Designing a small binder for a rotifer NHL repeat protein

A protein surface made of strands and loops poses a mixed chemical problem. Its backbone groups need hydrogen-bond partners, its greasy side chains can be covered, and its charged side chains are costly to take out of water. A binder has to reconcile all of these with one rigid shape. The target here is an NHL repeat containing protein from Rotaria magnacalcarata, possibly a single domain of it, and the binder is a miniprotein of 64 residues. Every structure and every effect on binding described here comes from computer prediction, not from measurement.

The target sequence is: MDNLRYLYVSDTGKYEVRKYQLKDKNGTLVAGGNGQGNGINQLHTPTYIYVDQQQNVYVSDSSNHRVMCCTQGAKQGSVIVGGNGSGAAANQFNGSGALNFDQHGNLYVVDFLNFRVQRFSLK

The starting binder is: LSWEHLFRRIDLPGGSWEVEVPKEDLDEERFLALYDLIEEKRREGFYVQVRLRDGVIIARFIKA

Folding the sequences together gives this model.
């Protein structure tokens, strides 16, 4: 068994993201888990997850129109894009969706109800 | 190849598809196959949503 392999799984009914390894069937909380809400320790609708090489966990918190970044072991996340209300401005989403990074470190986020993909340079 | 004999592919409207794996069925083989499947599809450019619902892990693959 490779102890570096984790399955990162969202649970919209518990408003959390957990990571699981083979030996730990209960998993470890990595984001949310403090009830439904828009606080930095909460999630509303965690839909998509990306994990970078430093094990930072990026969560699309769709109904809060934001992407959260949660460092391993932290008790709360940081809003890295969005979180400025629902809308079509460059700093807004209308339902943040799927996300990915390119090889240059740019973040791409689907902006569902604005029918666009937004690109962010996070340097 | 290993995931195809372990998991049933469920086709969804719009060309998306998913596999469903009861959490209680996750032995070493299934855990590794699911992990490898998810990583492979992300590298192929799929958006991947992984959820836990009623004790079942659902991995959904959405072509970008």
């Amino acid at each position: 068994m490779d102890n570096l392999r984790y399955l990162y799984v969202s649970d919209t009914g518990k408003y959390e993201v957990r990571k699981y390894q083979l030996k730990d069937k209960n998993g470890t909380l990595v984001a949310g888990g403090n009830g439904q809400g828009n606080g930095i320790n909460q999630l509303h609708t965690p839909t998509y997850i990306y994990v970078d090489q430093q094990q930072n966990v990026y969560v699309s918190d769709s109904s809060n129109h934001r992407v959260m970044c949660c460092t391993q072991g932290a008790k709360q996340g940081s809003v890295i894009v969005g979180g400025n209300g629902s809308g079509a401005a460059a700093n807004q989403f209308n339902g943040s969706g799927a996300l990915n990074f390119d090889q240059h470190g740019n973040l791409y986020v689907v902006d569902f109800l604005n029918f666009r993909v937004q690109r962010f340079s996070l340097k | 190849l290993s995931w195809e004999h372990l998991f049933r592919r469920i086709d969804l409207p719009g060309g998306s598809w998913e596999v469903e794996v009861p959490k209680e069925d996750l032995d070493e083989e299934r855990f590794l196959a699911l992990y490898d499947l998810i990583e492979e599809k992300r590298r192929e450019g799929f958006y991947v949503q992984v959820r836990l619902r009623d004790g079942v892990i659902i991995a959904r693959f959405i072509k970008a």

In the starting model, the binder's second helix lays Phe31, Leu34 and Tyr35 around the target's Leu7, with Phe31 also reaching the target's Tyr20 and Leu22. The binder's third strand runs along the target, where its Val50 and Leu52 form backbone hydrogen bonds with the target's Ser10. Each mutant is made from the best design so far, called the baseline, and compared with it.

In what direction, if any, would Q49E and R51L together move binding? In neither; predicted binding stays put. Both mutations lie on the binder's third strand. Gln49 donates a hydrogen bond to the backbone of the target's Thr47 and rests on its Tyr48, whereas glutamate lies against both without the bond. Position 51 only grazes the target, as arginine or as leucine, and one hydrogen bond from the binder's Val50 to the target's Ser10 disappears. The effects could be small or could cancel, and the baseline stands.

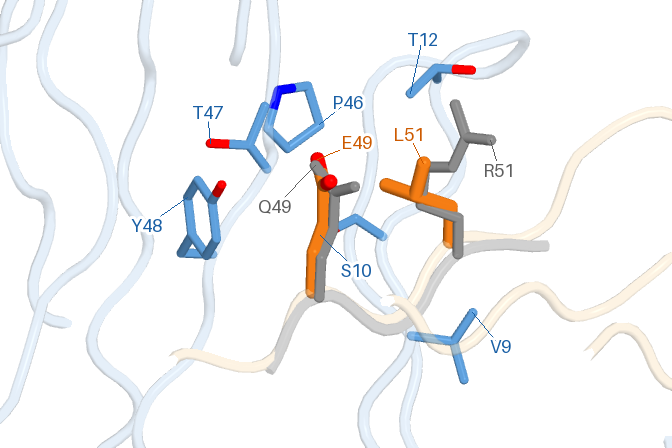
Q49E and R51L beside the target's Val9, Ser10, Thr12, Pro46, Thr47 and Tyr48, with old side chains in gray, new ones in orange and target residues in blue. Only one of the repeated predictions is pictured each time, with dashes for its possible hydrogen bonds; only those that persist from model to model count as bonds in the text.

Does the mutant with R51K and I62M outperform the baseline? No, they are predicted to perform alike. Lysine keeps the positive charge and the faint contact with the target's Val9 and Ser10. On the binder's fourth strand, Ile62 sits against the target's Tyr48, while methionine merely brushes its Ala98. That contact with Tyr48 seems dispensable, and neither mutation is kept.

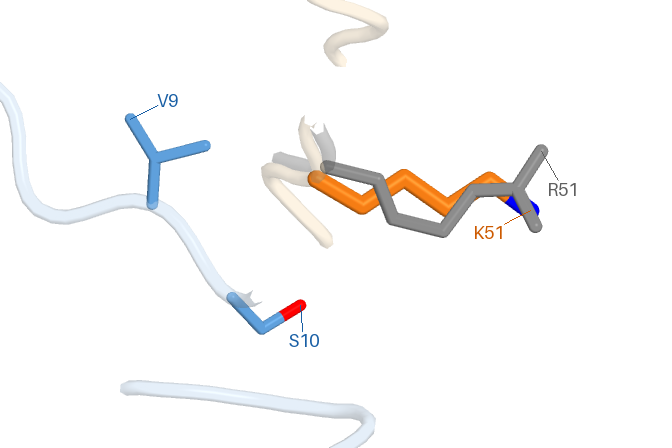
R51K near the target's Val9 and Ser10.

What does E28F do to binding? It is predicted to impair it severely. Glu28, in the binder's second helix, leans on the target's Leu22, and so does the phenylalanine, so the contacts do not explain the loss. A ring beside a leucine looks attractive, but this position may prefer an acid or have little room for bulk.

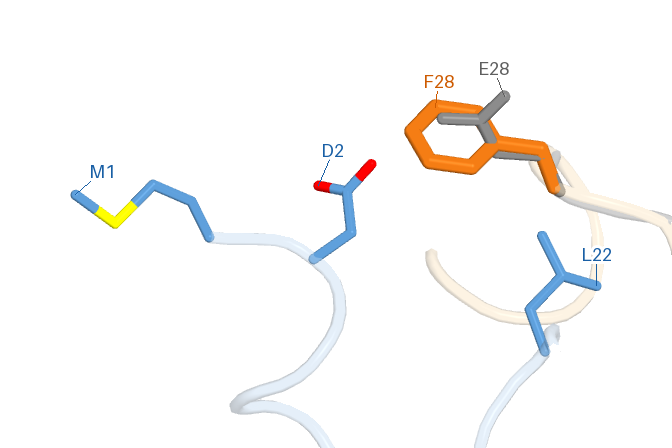
E28F with the target's Met1, Asp2 and Leu22.

Which way would R51L combined with I62L move binding? Upward, in the prediction. Leu51 lightly touches the target's Pro46 and Thr47 as well as Val9 and Ser10, while Leu62 gives up Tyr48 and finds no lasting partner. The binder's Val50 again loses a hydrogen bond to Ser10. These contacts offer no clear reason for a gain, and neither mutation can take the credit alone. Both enter the baseline.

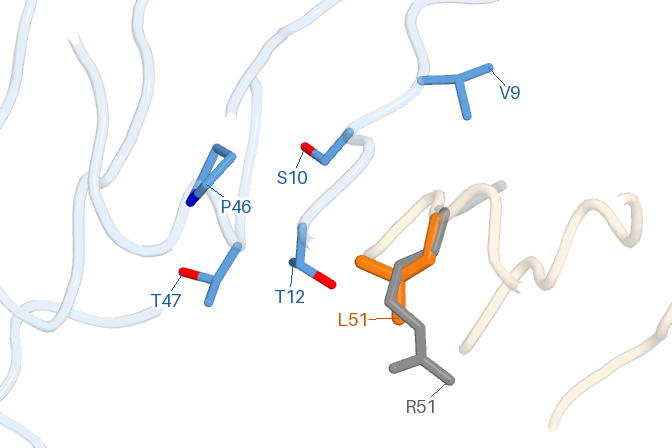
R51L among the target's Val9, Ser10, Thr12, Pro46 and Thr47.

Does Q49F bind better than this new baseline? No, it is predicted to underperform. Phenylalanine covers the target's Thr47 and Tyr48 as glutamine does, but cannot bond to the Thr47 backbone. Farther away, the binder's Leu26 loses its backbone hydrogen bond with the target's Lys25. One possibility is that a broad, rigid ring fits this spot poorly and shifts the binder. Glutamine stays.

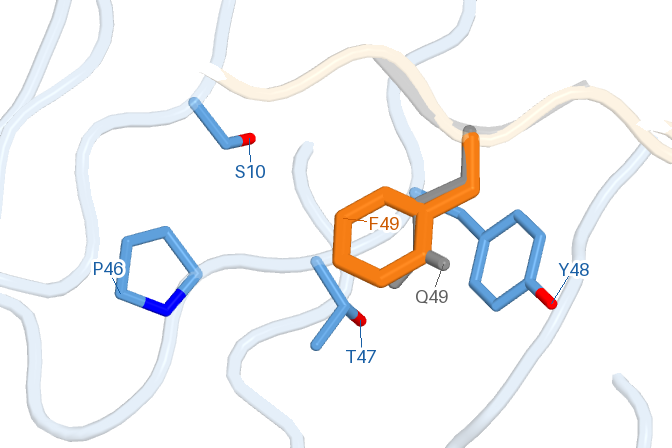
Q49F with the target's Ser10, Pro46, Thr47 and Tyr48.

What happens to binding with F31D and Y35D? It is predicted to fall sharply, and the binder can no longer be placed on the target with confidence. In the baseline, these helix residues together cover the target's Arg5, Tyr6, Leu7, Tyr20, Gln21 and Leu22. Short, charged aspartates probably cannot replace that nonpolar cover, even with an arginine nearby, though the pair does not reveal which loss matters more.

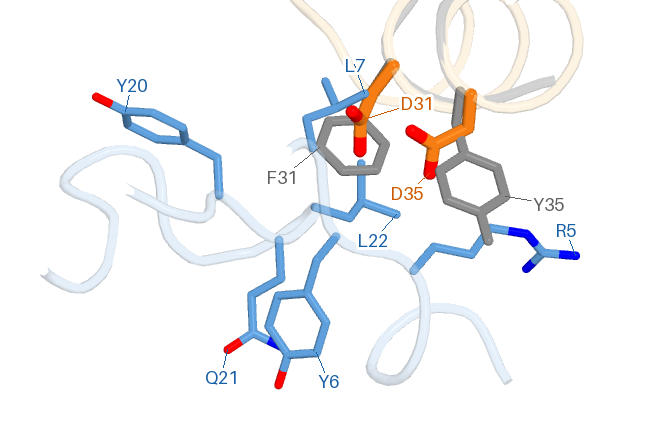
F31D and Y35D, overlaid on the earlier design's pose, with the target's Arg5, Tyr6, Leu7, Tyr20, Gln21 and Leu22.

Would Y47F push binding up or down? Neither, according to the model. Tyr47, on the binder's third strand, rests on the target's Ala98 and Val110. Phenylalanine holds both and adds Leu99 and Asn100. The hydroxyl appears unnecessary, but touching more residues brings no evident benefit, so tyrosine remains.

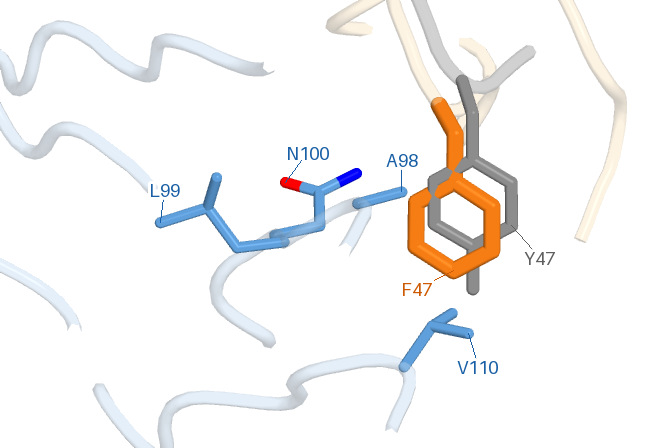
Y47F against the target's Ala98, Leu99, Asn100 and Val110.

Does Y35R outperform the baseline? No, it is predicted to do far worse. The binder's Tyr35 lies across the target's Arg5, Tyr6 and Leu7. Arginine leaves Tyr6 and Leu7, contacts Leu4 and Arg5, and bonds to the Leu4 backbone. A few contacts appear elsewhere, yet they do not rescue it. The likely costs are less cover for Leu7 and a positive charge placed beside Arg5.

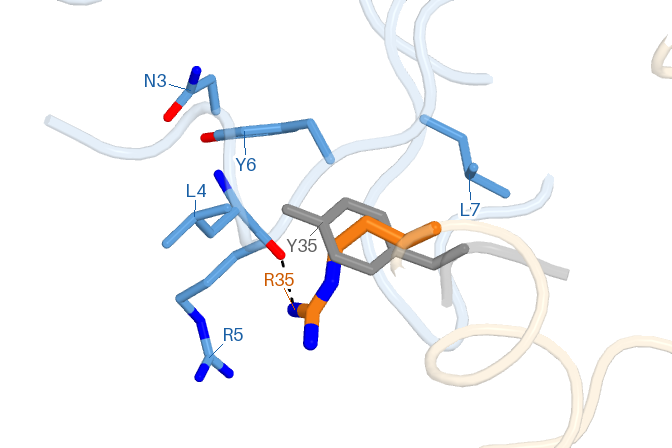
Y35R with the target's Asn3, Leu4, Arg5, Tyr6 and Leu7.

What does V50D do to binding? It greatly weakens it in the prediction. Aspartate keeps the contact with the target's Val9 and the backbone bond to its Ser10, and neighboring binder residues even gain contacts. The trouble is probably chemical: a carboxylate pressed against valine gives up water with no charge to compensate, and aspartate is also a poor strand former. Valine is retained.

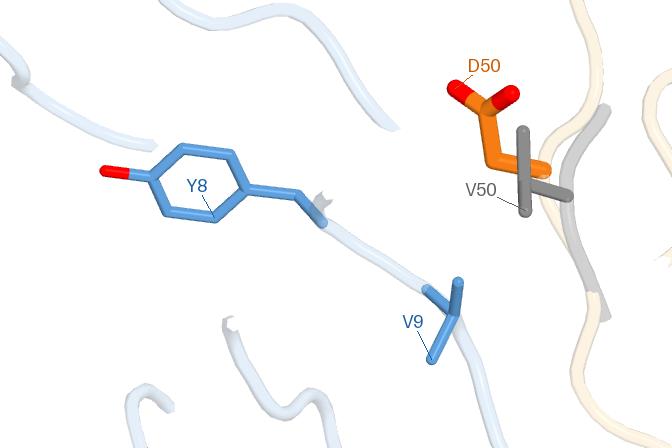
V50D beside the target's Tyr8 and Val9.

In what direction would E20R and E28D move binding? Predicted binding moves upward. Position 20, on the binder's second strand, has no persistent contact with the target before or after. Asp28 keeps the acid on a shorter side chain and still meets the target's Leu22, which the binder's Leu32 now touches too. The helix may seat more snugly, or the charge reversal at 20 may help indirectly. Both mutations are carried forward.

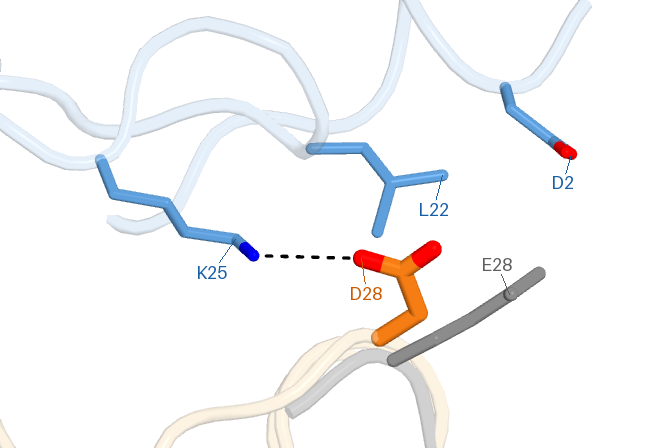
E28D with the target's Asp2, Leu22 and Lys25.

Does Y47F outperform the baseline in this new background? No, the two are again predicted to perform alike. This time the binder's phenylalanine keeps the target's Ala98 but loses Val110. The ring's exact neighbors seem to matter little, and the baseline is unchanged.

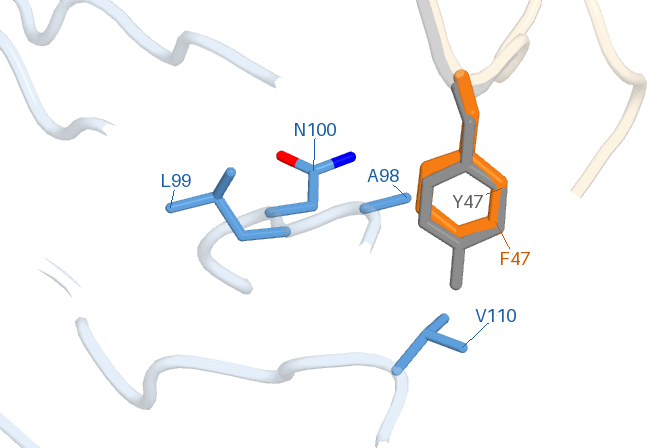
Y47F near the target's Ala98, Leu99, Asn100 and Val110.

What do Y35V and Y47F do together? They leave predicted binding about where it was. Phe47 meets the target's Ala98 and Val110 just as tyrosine does. Val35 loses the target's Tyr6 but keeps Arg5 and Leu7, and the binder's Asp36 and Glu39 form salt bridges with Arg5. Since Y47F alone makes little difference, position 35 apparently can manage without a ring, perhaps because Leu7 stays covered and the new bridges compensate. Neither mutation is adopted.

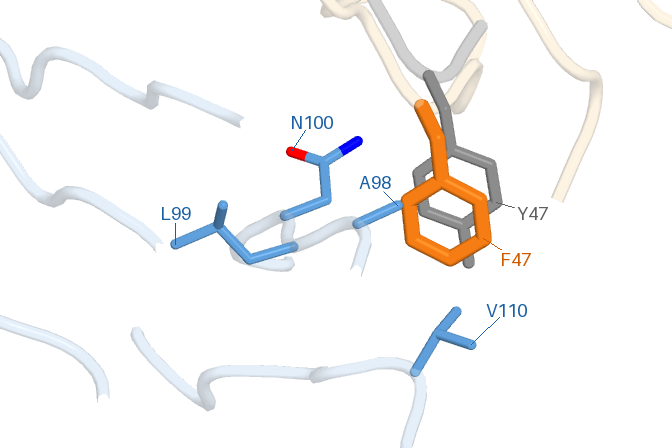
Y47F in the double mutant, with the target's Ala98, Leu99, Asn100 and Val110.

Where would L34H and V50F take binding? Steeply downward, the model predicts. The binder's Leu34 sits against the target's Leu7, which the more polar histidine hardly reaches. Phe50 keeps Val9 and the Ser10 backbone bond and extends to Leu7 itself. Meanwhile the binder's Phe31, Arg42 and Gln49 lose contacts with the target's Arg5, Ile49 and Thr47, respectively. The larger ring may wedge the surfaces apart, but the histidine could equally be responsible.

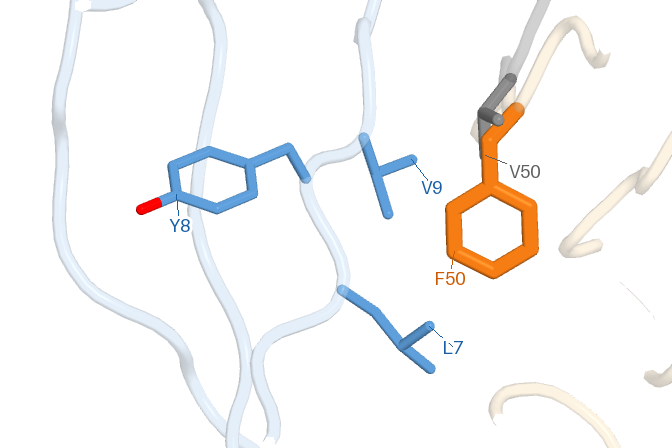
V50F with the target's Leu7, Tyr8 and Val9.

Does the mutant with L32E and L52D beat the baseline? No, their predicted binding is similar. In the helix, Glu32 trades contact with the target's Leu22 for a salt bridge with its Arg5, and the binder's Asp36 also pairs with Arg5. On the strand, Asp52 preserves the backbone bond to the target's Ser10 but brings a negative charge close to its Asp11. Attraction at one place may offset repulsion at the other, and both leucines stay.

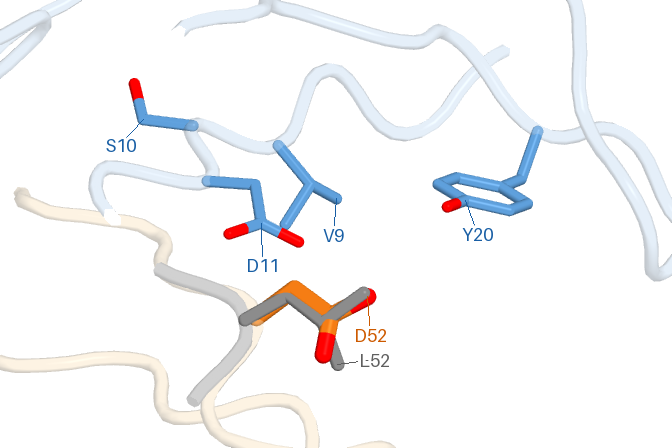
L52D beside the target's Val9, Ser10, Asp11 and Tyr20.

What is the effect of K23H with Y47F? Binding is predicted to be essentially unchanged. In a binder loop, His23 rests on the target's Tyr20 as lysine does and adds a hydrogen bond to the backbone of its Lys25. Phe47 keeps the target's Ala98 and Val110, while the binder's Arg42 loses its bond to the target's Ile49 backbone. Position 23 seems to accept either side chain, and the baseline holds.

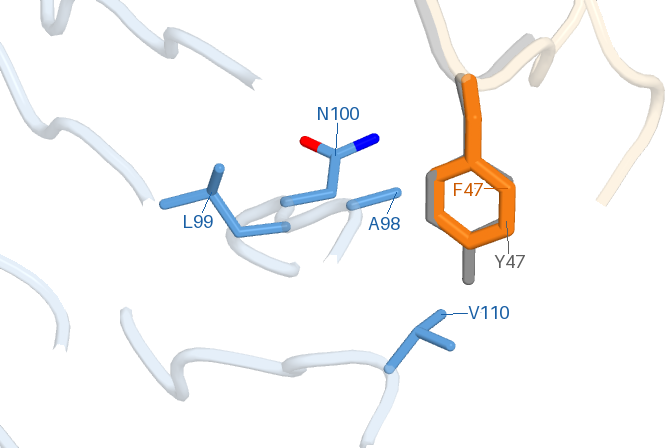
Y47F in the mutant that also carries K23H, with the target's Ala98, Leu99, Asn100 and Val110.

In what direction, if any, would Q49M move binding? Upward, by prediction. Methionine gives up glutamine's hydrogen bond to the target's Thr47 backbone but still lies against Thr47 and Tyr48, and the binder's Leu52 gains contact with the target's Asp11. Phenylalanine drops the same bond and fares worse, so shape is the likelier distinction: a slim, flexible, nonpolar chain can settle where a ring may not. Met49 joins the baseline.

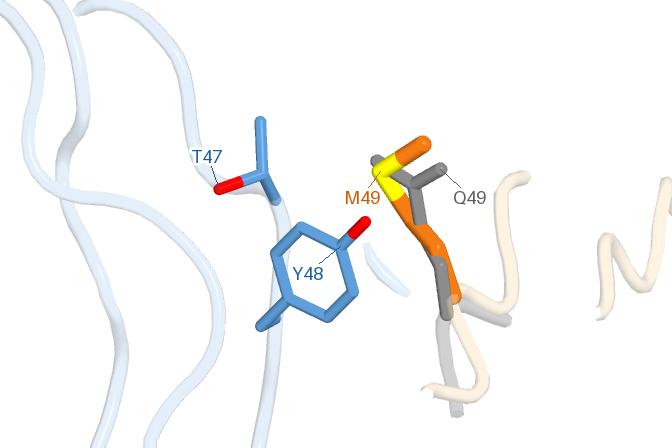
Q49M against the target's Thr47 and Tyr48.

Does the mutant with R42Y and M49F outperform that baseline? No, it is predicted to underperform by a wide margin. In the binder's helix, Tyr42 bonds to the backbone of the target's Ile49, which arginine now only skims. Phe49 keeps the target's Thr47 and Tyr48, but the binder's Leu52 loses Asp11. The result agrees with the earlier poor showing of a ring at 49, although Tyr42 may share the blame.

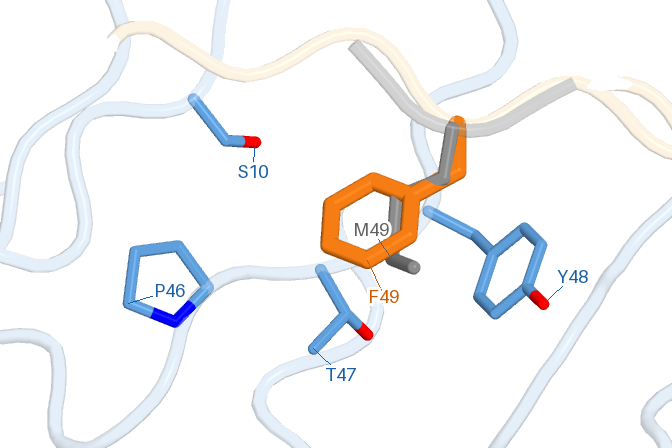
M49F with the target's Ser10, Pro46, Thr47 and Tyr48.

What do L51I and L62I do to binding? They make no appreciable predicted difference. Ile51 settles against the target's Thr12, where leucine makes only glancing contacts, and Ile62 regains the target's Tyr48. Firmer contact at these positions does not amount to a better design, so the leucines are kept.

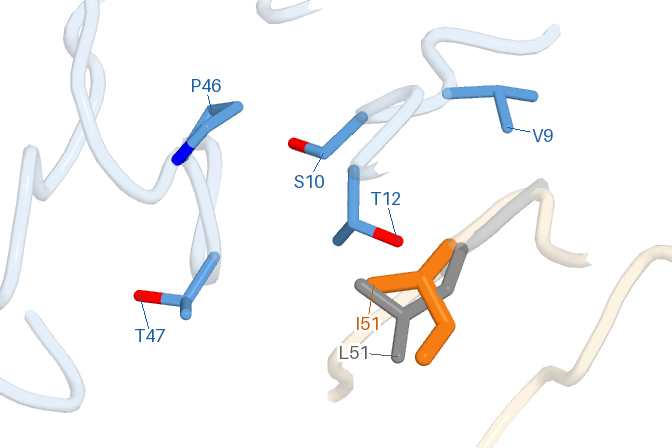
L51I among the target's Val9, Ser10, Thr12, Pro46 and Thr47.

The best design overall carries E20R, E28D, Q49M, R51L and I62L. It is predicted to bind far better than the starting binder, with a confidently modelled interface in which its Asp28 also forms a salt bridge with the target's Lys25.

Its sequence is: LSWEHLFRRIDLPGGSWEVRVPKEDLDDERFLALYDLIEEKRREGFYVMVLLRDGVIIARFLKA

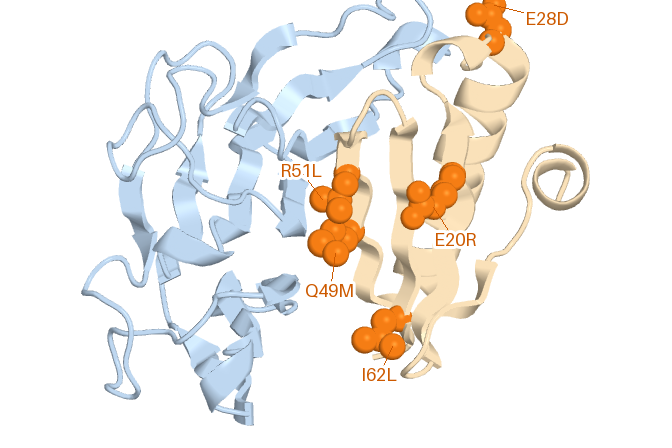
The whole final complex, with the target in pale blue, the binder in pale orange and the side chains that differ from the start as orange spheres.

The predictions favor a binder whose helix puts nonpolar cover over the target's Leu7, Tyr20 and Leu22, supplied here by Phe31, Leu34 and Tyr35. Valine is tolerated at 35, but arginine there, or aspartates at both 31 and 35, are strongly disfavored. At binder position 28, near the target's Leu22 and Lys25, they favor an acid over an aromatic ring.

Along the binder's strand, the predictions favor backbone pairing from positions 50 and 52 to the target's Ser10, with a compact nonpolar side chain at 50 against its Val9. Charge at 50 is best avoided, and bulk there is suspect. Position 49 does best with flexible methionine against the target's Thr47 and Tyr48, and poorly with phenylalanine. Position 47 accepts tyrosine or phenylalanine over the target's Ala98, while 51 and 62 do well as a pair of leucines or isoleucines. Throughout, the predictions favor side chains whose size and polarity suit their surroundings, and extra contacts alone are no assurance of a gain.